User: What is the target, and where does the starting minibinder sit on it?

Target: MKKAIIHEQLILQFDAFADYIQNLSVHRFTVSPEGKWSAGQQLDHLIKSTKPVNSALALPRMLLRFWGAPKRPTMTYDEIVTEYQQVLSAGGHATKMYMPAIVEGYQREALLKQFIQQKDRLLQLLRQWHEDDLDKYLLPHPLMGKITIREVMYFTIYHTQHHLQSLKQRDQLNQSWSDQLERIFQ

Starting binder: MKMTKKEIVDALKEIIKYNAPFFIKNGFSEDDLEKLLKALEEHFSKKDGNYEDAFEDFLKDLKKIHSKFK

Co-folded model of the target and the binder:
């Protein structure tokens, strides 16, 4: 996937997530069903996951040599998605370092602003990177190990999409159960 | 992409903290990580404004803290 497409996909996924959050009721934004993360906590998680990526992209590239040089070809987007799904199936998860704080309803506007600021910063930094350099430098990833800058971009796109799909699936399931119960026990 | 030494230190600390699971998986203790972060701060807070020299000095200490890192 070339830089121009990565740029378009980042906009698509970040804006889709922000739009979904913005249109939730306060209750659906704050509720943590069955001890799972609320929509607000997932928003906070995505901000905290994107911020280190932006910090790394802003560093002088000399300092990225610290992580070594790539020893394999850059994975495709679909390969990154497959690797992440396998990590999740094997019990991959955020450590206590990355667990989001409780998020209150009044925080939504400020957090959405921060999320869009992280998106805008990411796009600005990515524009400054040469296409070929995306495959020449490694960053550590807490779940994926050492991956190239291009692979980090693929992960960022899918990670945002994955959290949105998880939220939509929960909301659709809750609605489906309510509809079924209403019809059966009327 | 002109960062101050403080901005570089803050960025590197953020990246290391976010990637703590990677370091632990590669044999760092939590105490080793704390020493790493402290060494990073100390070298970049020293005298001259040359971050390249501060980074090279940090790498020497890192090898002393954990020989497997690289």
């Amino acid at each position: 996937m070339k830089k121009a497409i990565i740029h378009e996909q980042l906009i698509l996924q970040f804006d889709a997530f922000a739009d979904y959050i913005q249109n939730l009721s306060v209750h659906r934004f704050t509720v943590s069903p069955e001890g799972k993360w609320s929509a607000g906590q997932q928003l906070d998680h995505l901000i905290k996951s994107t911020k280190p990526v932006n910090s790394a992209l802003a560093l002088p590239r000399m300092l990225l040599r610290f992580w070594g040089a790539p020893k394999r070809p850059t994975m495709t987007y679909d390969e990154i998605v497959t690797e992440y799904q396998q990590v999740l199936s094997a019990g991959g998860h955020a450590t206590k370092m990355y667990m989001p704080a409780i998020v209150e309803g009044y925080q939504r506007e400020a957090l959405l602003k921060q999320f869009i600021q992280q998106k805008d910063r990411l796009l600005q930094l990515l524009r400054q990177w040469h296409e070929d350099d995306l495959d020449k430098y490694l960053l550590p990833h807490p779940l994926m190990g050492k991956i190239t800058i291009r692979e980090v971009m693929y992960f960022t796109i899918y990670h945002t999409q994955h959290h949105l799909q998880s939220l939509k699936q929960r909301d659709q399931l809750n609605q489906s159960w309510s509809d079924q119960l209403e019809r059966i026990f009327q | 992409m002109k960062m101050t030494k403080k901005e570089i230190v803050d960025a590197l600390k953020e990246i290391i903290k976010y990637n703590a699971p990677f370091f632990i998986k590669n044999g760092f203790s939590e105490d080793d990580l704390e020493k790493l972060l402290k060494a990073l701060e100390e070298h970049f807070s020293k005298k001259d404004g040359n971050y390249e020299d501060a980074f090279e000095d940090f790498l020497k200490d890192l090898k002393k803290i954990h020989s497997k890192f690289k």

Model: The target is a DinB-like domain-containing protein from Chitinophaga, possibly just one domain of it. Its site combines a hydrophobic stretch, including Leu59, Leu63, Phe66 and Trp67, with surfaces around Pro52 and Pro142. The 70-residue binder meets it through helices 1 and 3. Every structure and binding outcome here comes from prediction, not measurement.

User: The first trial changes the binder's tyrosine 18 to arginine and leucine 62 to isoleucine. What happens?

Model: Predicted affinity falls sharply, and the starting design remains the parent sequence. Tyr18, in helix 1, lies against the target's Ser49, Pro52, Tyr98 and Pro142, while Leu62, in helix 3, touches target Phe66. The variant cannot be placed reliably. A charge may suit those prolines less than a ring does, but either mutation could be responsible.

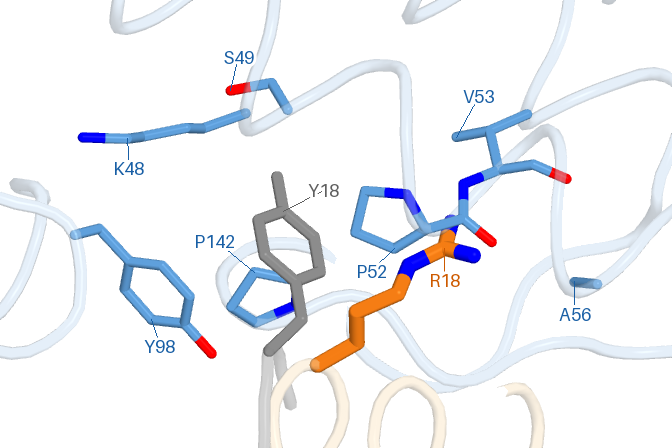
Tyrosine 18 to arginine, overlaid on the parent pose near target Pro52, Tyr98 and Pro142, with the old side chain gray, the new one orange and target residues blue. In every panel, a dashed line is a polar contact in that particular model; the text goes by what most predictions agree on, which may be fewer bonds.

User: What about leucine 62 to threonine?

Model: This is computed to be favorable and becomes the parent sequence. The smaller, polar threonine gives up the contact with target Phe66, but binder His66 now meets that ring, and binder Ile15 trades target Ser55 for Trp67 and Pro140. The benefit may come from this repacking.

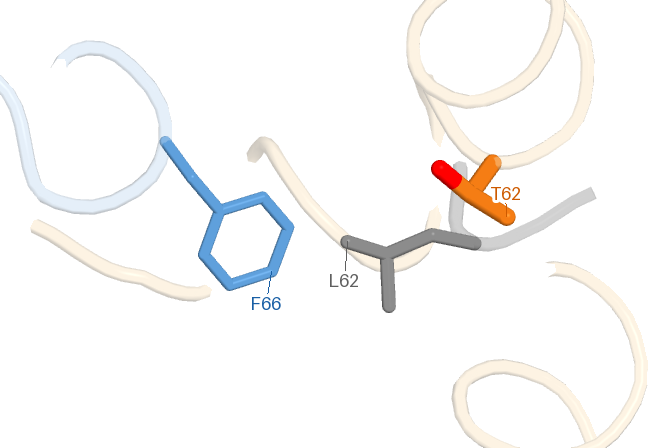
Leucine 62 to threonine, with target Phe66.

User: And tyrosine 18 to phenylalanine?

Model: The mutation is predicted to be tolerated, with no clear gain, so tyrosine stays. Phenylalanine covers the same target residues, Ser49, Pro52, Tyr98 and Pro142, suggesting that the ring matters more than its hydroxyl.

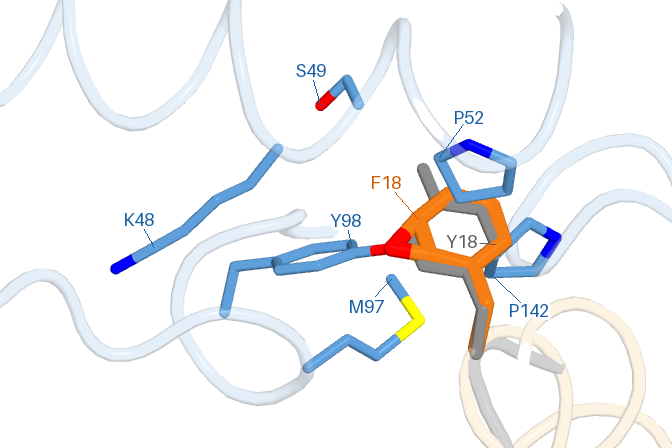
Tyrosine 18 to phenylalanine, among target Ser49, Pro52, Tyr98 and Pro142.

User: How does glutamate 14 to arginine fare?

Model: It gives a poorer predicted binder and is dropped. This helix 1 position keeps its hydrogen bond to target Ser55, and arginine also reaches target Lys51. Bringing like charges together may explain the cost.

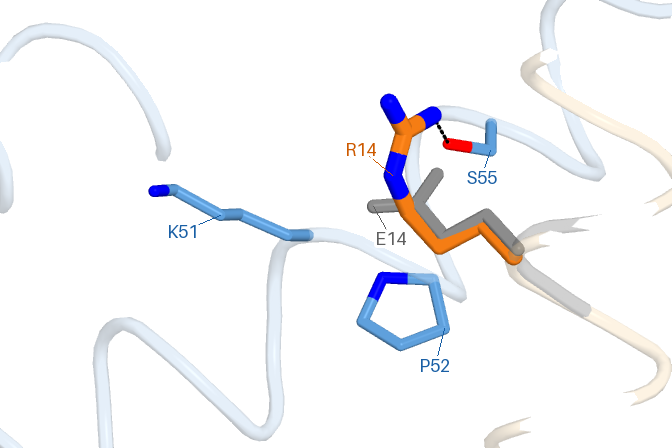
Glutamate 14 to arginine, beside target Lys51, Pro52 and Ser55.

User: What comes of alanine 20 to arginine with lysine 70 to asparagine?

Model: Predicted affinity rises greatly, and both mutations enter the parent sequence. At the binder's C-terminus, Lys70 has no stable partner, whereas Asn70 hydrogen bonds to the target's Phe66 and Gly68 backbone and to its Lys146, and rests against its Trp67. In helix 1, Ala20 touches target Met97, but Arg20 makes no lasting contact. A neutral amide that donates and accepts hydrogen bonds plausibly suits this spot better than lysine, though the trial does not separate the mutations.

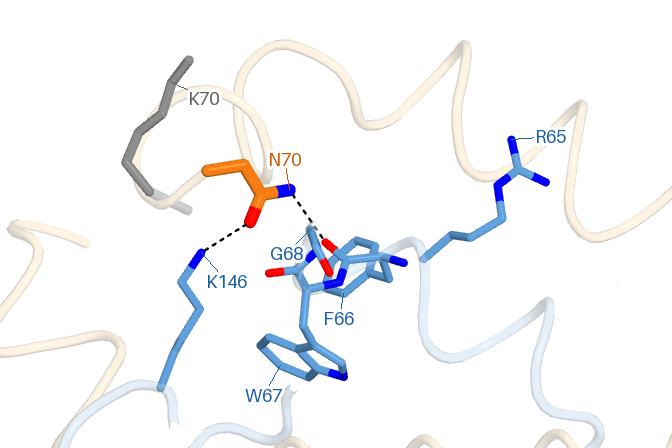
Lysine 70 to asparagine, with target Phe66, Trp67, Gly68 and Lys146.

User: What does glutamate 56 to aspartate do?

Model: It is predicted to be very damaging, so glutamate stays. Glu56, in helix 3, forms a salt bridge with target Arg65. Aspartate keeps the charge but loses the bridge, probably because it is one carbon shorter.

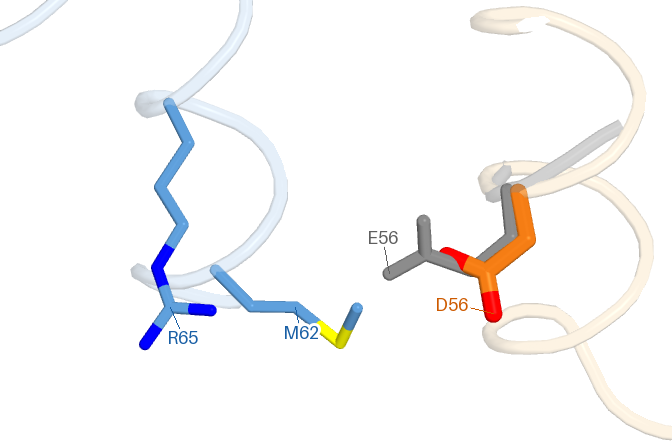
Glutamate 56 to aspartate, near target Met62 and Arg65.

User: How about leucine 36 to valine with phenylalanine 55 to tyrosine?

Model: The variant is predicted to bind far more weakly, and neither mutation is kept. Leu36 reaches target Phe66 from helix 2, and the shorter valine does not. Phe55, in helix 3, nestles among target Met62, Leu63, Arg65 and Phe66. Tyrosine loses the packing against Arg65 and Phe66 while hydrogen bonding to the backbone of Leu63 and Phe66. Those bonds apparently fail to repay the pair's lost hydrophobic contact.

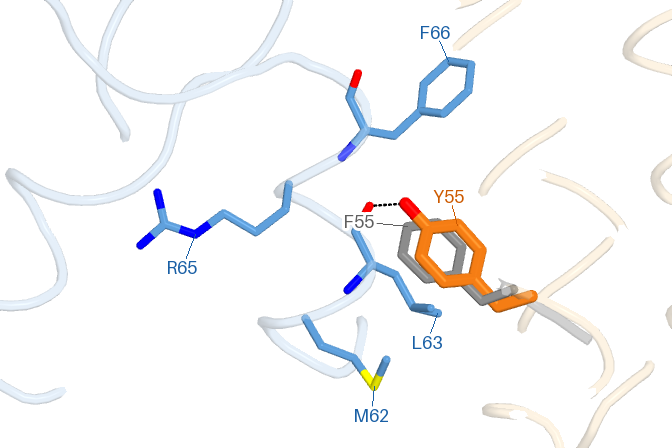
Phenylalanine 55 to tyrosine, among target Met62, Leu63, Arg65 and Phe66.

User: And lysine 25 to arginine with phenylalanine 69 to tryptophan?

Model: Predicted affinity falls, leaving the parent sequence unchanged. In helix 1, Arg25 gains a hydrogen bond to the backbone of target Pro142, where lysine has no stable contact. In helix 3, Phe69 lies against target Phe66 and Trp67, while tryptophan lies against Trp67 and Lys146. Binder Asn70 also loses its bond to target Phe66, so the larger ring may disturb its neighbor.

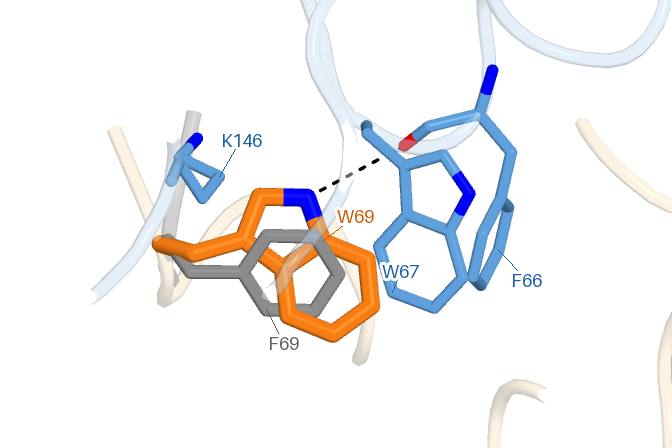
Phenylalanine 69 to tryptophan, with target Phe66, Trp67 and Lys146.

User: What about isoleucine 15 to valine with tyrosine 18 to phenylalanine?

Model: Predicted affinity is about level, and the pair is not adopted. Val15, in helix 1, retains the contact with target Ala56 and adds Pro140. Phe18 matches tyrosine against target Ser49, Pro52 and Pro142. Both seem to preserve the nonpolar fit.

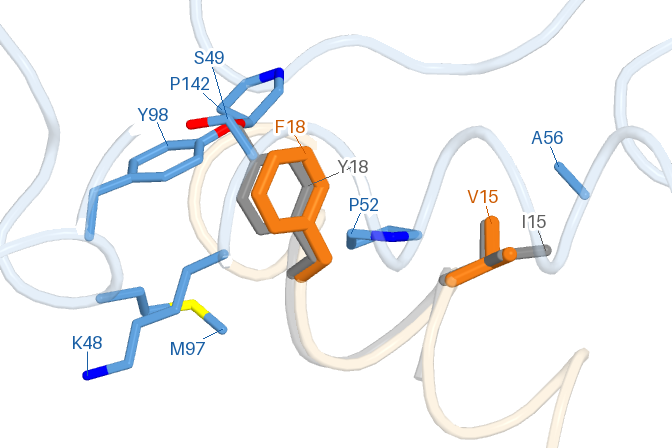
Isoleucine 15 to valine and tyrosine 18 to phenylalanine, near target Ser49, Pro52, Ala56 and Pro142.

User: How does asparagine 26 to glutamine turn out?

Model: It is computed to be strongly unfavorable and is discarded. Neither amide steadily touches the target from this helix 1 position. Binder Phe22 loses contact with target Trp67, but the contacts do not really explain so large an effect.

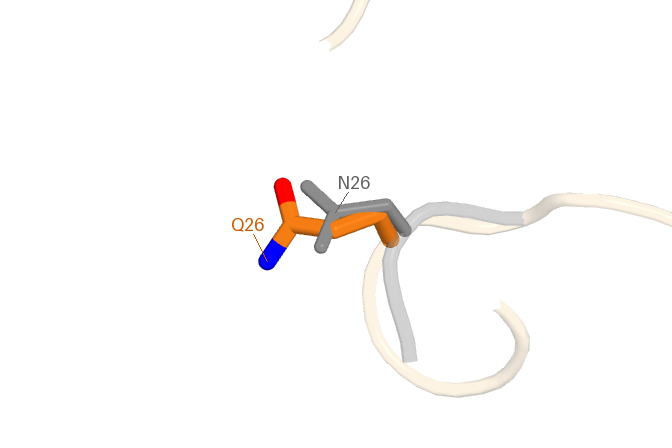
Asparagine 26 to glutamine, with no target residue near enough to draw.

User: What happens with isoleucine 8 to methionine and asparagine 70 to leucine?

Model: This variant is predicted to bind more weakly, so the parent sequence stands. Met8, in helix 1, keeps isoleucine's contacts with target Leu59, Pro60 and Leu63. Leu70 makes a backbone hydrogen bond to target Lys71 but loses asparagine's links to Phe66, Trp67, Gly68 and Lys146. Its side chain cannot hydrogen bond, making it the likelier cause, although methionine may contribute.

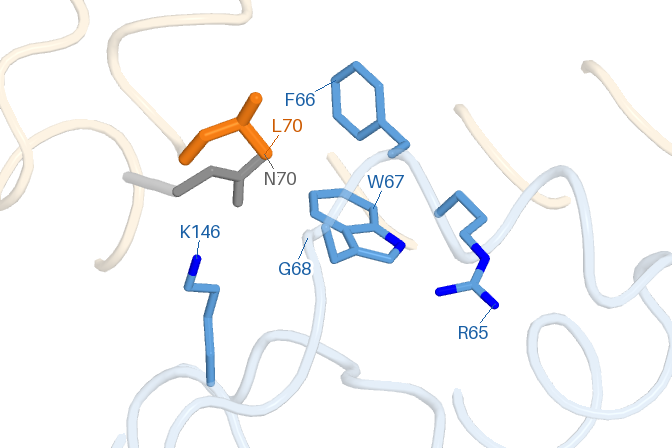
Asparagine 70 to leucine, with target Phe66, Trp67, Gly68 and Lys146.

User: And phenylalanine 69 to tryptophan by itself?

Model: It yields a much poorer predicted binder and is not kept. Tryptophan retains contact with target Phe66 and Trp67, adding packing against Lys146 and a bond to the Phe66 backbone. However, binder Asn70 loses its own bond to that backbone, and both it and binder Phe22 lose target Trp67, which suggests crowding. The milder predicted loss alongside lysine 25 to arginine hints that Arg25 partly compensates.

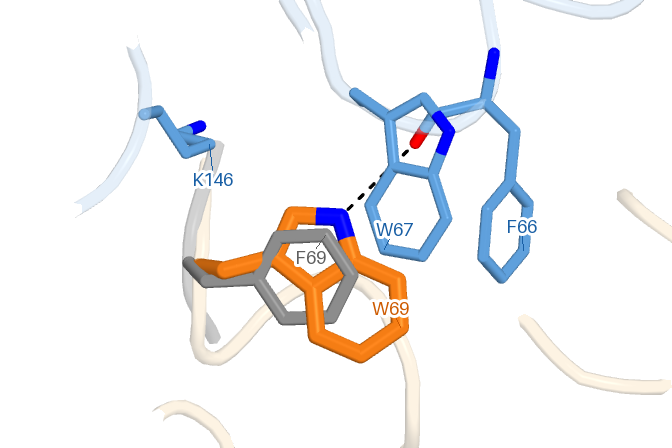
Phenylalanine 69 to tryptophan, beside target Phe66, Trp67 and Lys146.

User: What does tyrosine 18 to lysine do?

Model: Predicted affinity falls steeply, and tyrosine is retained. Its ring covers target Ser49, Pro52 and Pro142, whereas the lysine variant has no dependable bound arrangement. Together with the phenylalanine and arginine trials, this suggests the surface prefers a flat ring to a flexible, positive chain.

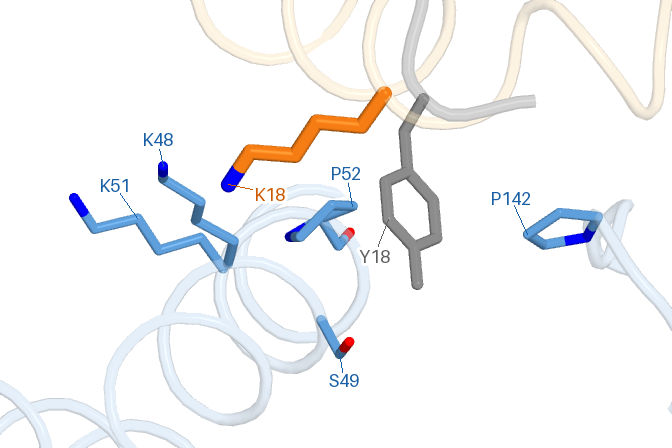
Tyrosine 18 to lysine, overlaid on the parent pose near target Ser49, Pro52 and Pro142.

User: How about glutamate 56 to serine?

Model: The mutation is computed to be unfavorable and is set aside. Short, neutral serine loses the salt bridge to target Arg65, and binder Asn70 slips off target Trp67. As with aspartate, the missing bridge is the probable cause, though the contacts do not show why serine costs less.

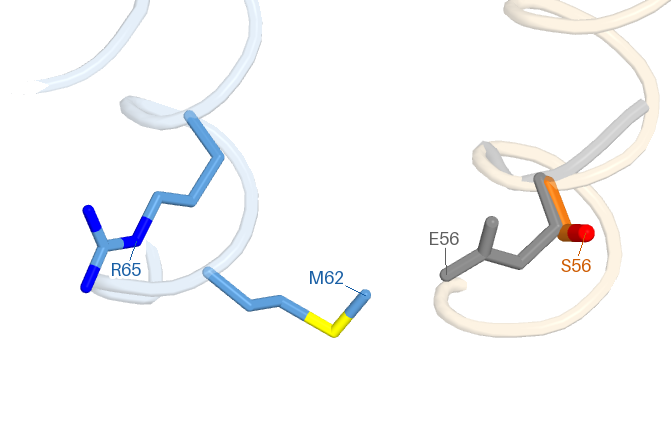
Glutamate 56 to serine, near target Met62 and Arg65.

User: What comes of histidine 66 to isoleucine?

Model: It is predicted to be highly damaging, so histidine stays. Both side chains touch target Phe66 from helix 3, but with isoleucine, binder Ile16 loses target Trp67, binder Leu36 loses target Phe66, and binder Phe69 loses its backbone bond to target Lys146. Replacing a flat ring with a branched chain may unsettle the surrounding packing.

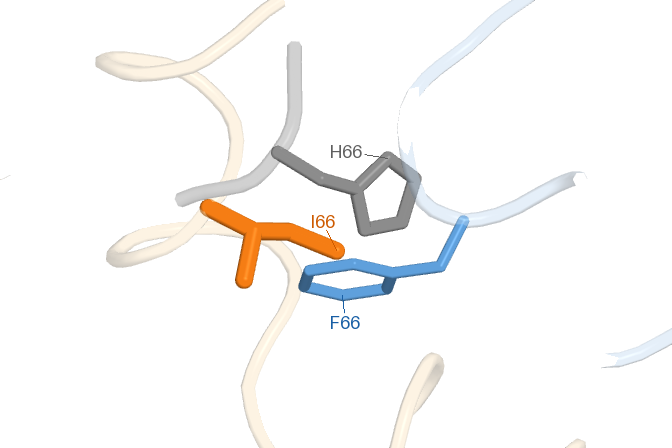
The binder's histidine 66 to isoleucine, beside target Phe66.

User: And glutamate 14 to lysine with isoleucine 16 to valine?

Model: The pair is computed to be very unfavorable and is dropped. In helix 1 of the parent sequence, Glu14 touches target Pro52 and hydrogen bonds to Ser55, while Ile16 meets target Trp67. The variant's placement is too uncertain to read contacts. A positive charge near target Lys51 would echo the arginine trial, but shortening Ile16 could also matter.

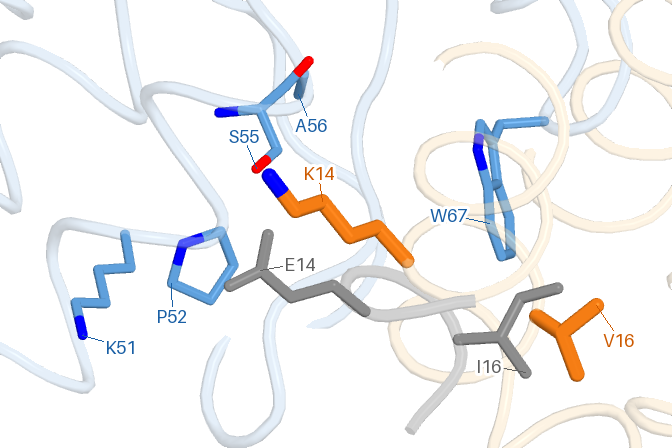
Glutamate 14 to lysine and isoleucine 16 to valine, overlaid on the parent pose near target Lys51, Ser55 and Trp67.

User: How does phenylalanine 69 to leucine fare?

Model: Leucine is predicted to be tolerated, without enough difference to replace phenylalanine. It keeps the packing against target Phe66 and Trp67 and the backbone bond to Lys146, although some other contacts shift. A moderately sized hydrophobic side chain seems sufficient here.

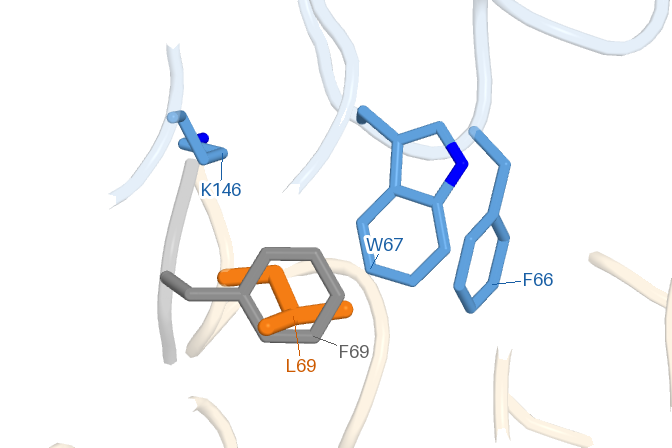
Phenylalanine 69 to leucine, with target Phe66, Trp67 and Lys146.

User: What about alanine 11 to leucine?

Model: The variant is predicted to bind much more weakly, and alanine remains. Ala11, in helix 1, sits against target Leu59, and no trustworthy pose emerges with leucine. There may be room for little more than a methyl group.

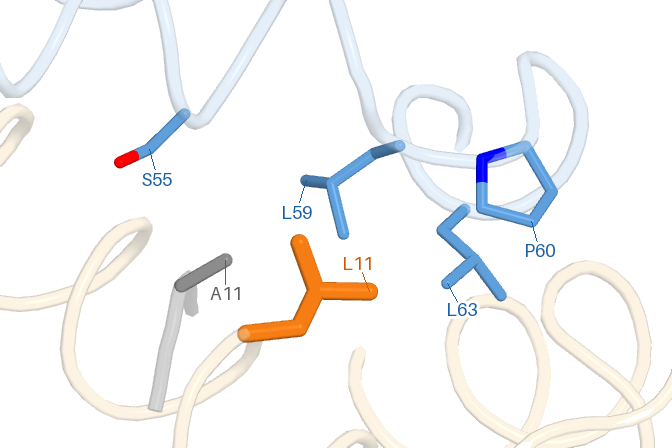
Alanine 11 to leucine, overlaid on the parent pose near target Ser55, Leu59, Pro60 and Leu63.

User: Which design comes out best overall?

Model: The one carrying leucine 62 to threonine, alanine 20 to arginine and lysine 70 to asparagine. It is a far better predicted binder than the starting design, with a confidently modelled interface.

Final binder: MKMTKKEIVDALKEIIKYNRPFFIKNGFSEDDLEKLLKALEEHFSKKDGNYEDAFEDFLKDTKKIHSKFN

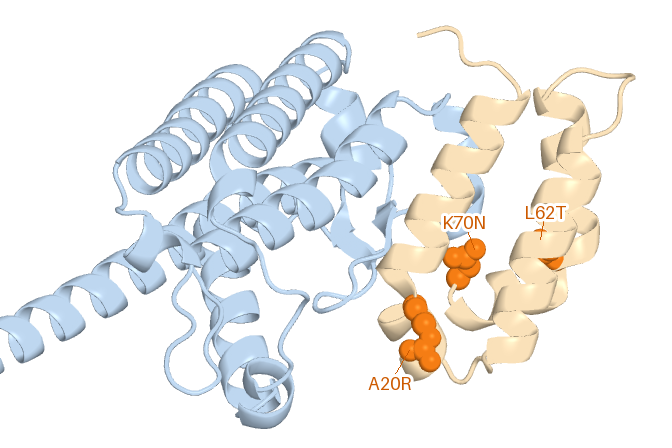
The whole final complex, with the target pale blue, the binder pale orange and side chains that differ from the start as orange spheres.

User: What does this target want from a binder?

Model: The predictions favor closely fitted hydrophobic packing. The binder's Ile8, Ala11, Leu12 and Tyr51 cover the target around Leu59 and Pro60, while its Ile16, Phe22, Phe23, Leu36, Phe55, His66 and Phe69 help enclose target Phe66 and Trp67. Binder position 18 suits tyrosine or phenylalanine against target Pro52 and Pro142, position 69 suits phenylalanine or leucine, and position 62 does better with threonine than leucine.

They also favor well-placed polar groups: binder Glu56 reaching target Arg65, Glu14 bonding to target Ser55, and Asn19 and Asn70 engaging target backbone, although Asn19 is untested and Asn70 never changes alone.

They disfavor extra bulk at binder positions 11 and 69, positive charge at 14 and 18, shorter side chains at 56, isoleucine at 66, and valine at 36 combined with tyrosine at 55. Even Asn26, with no stable target contact, is predicted to do much better than glutamine.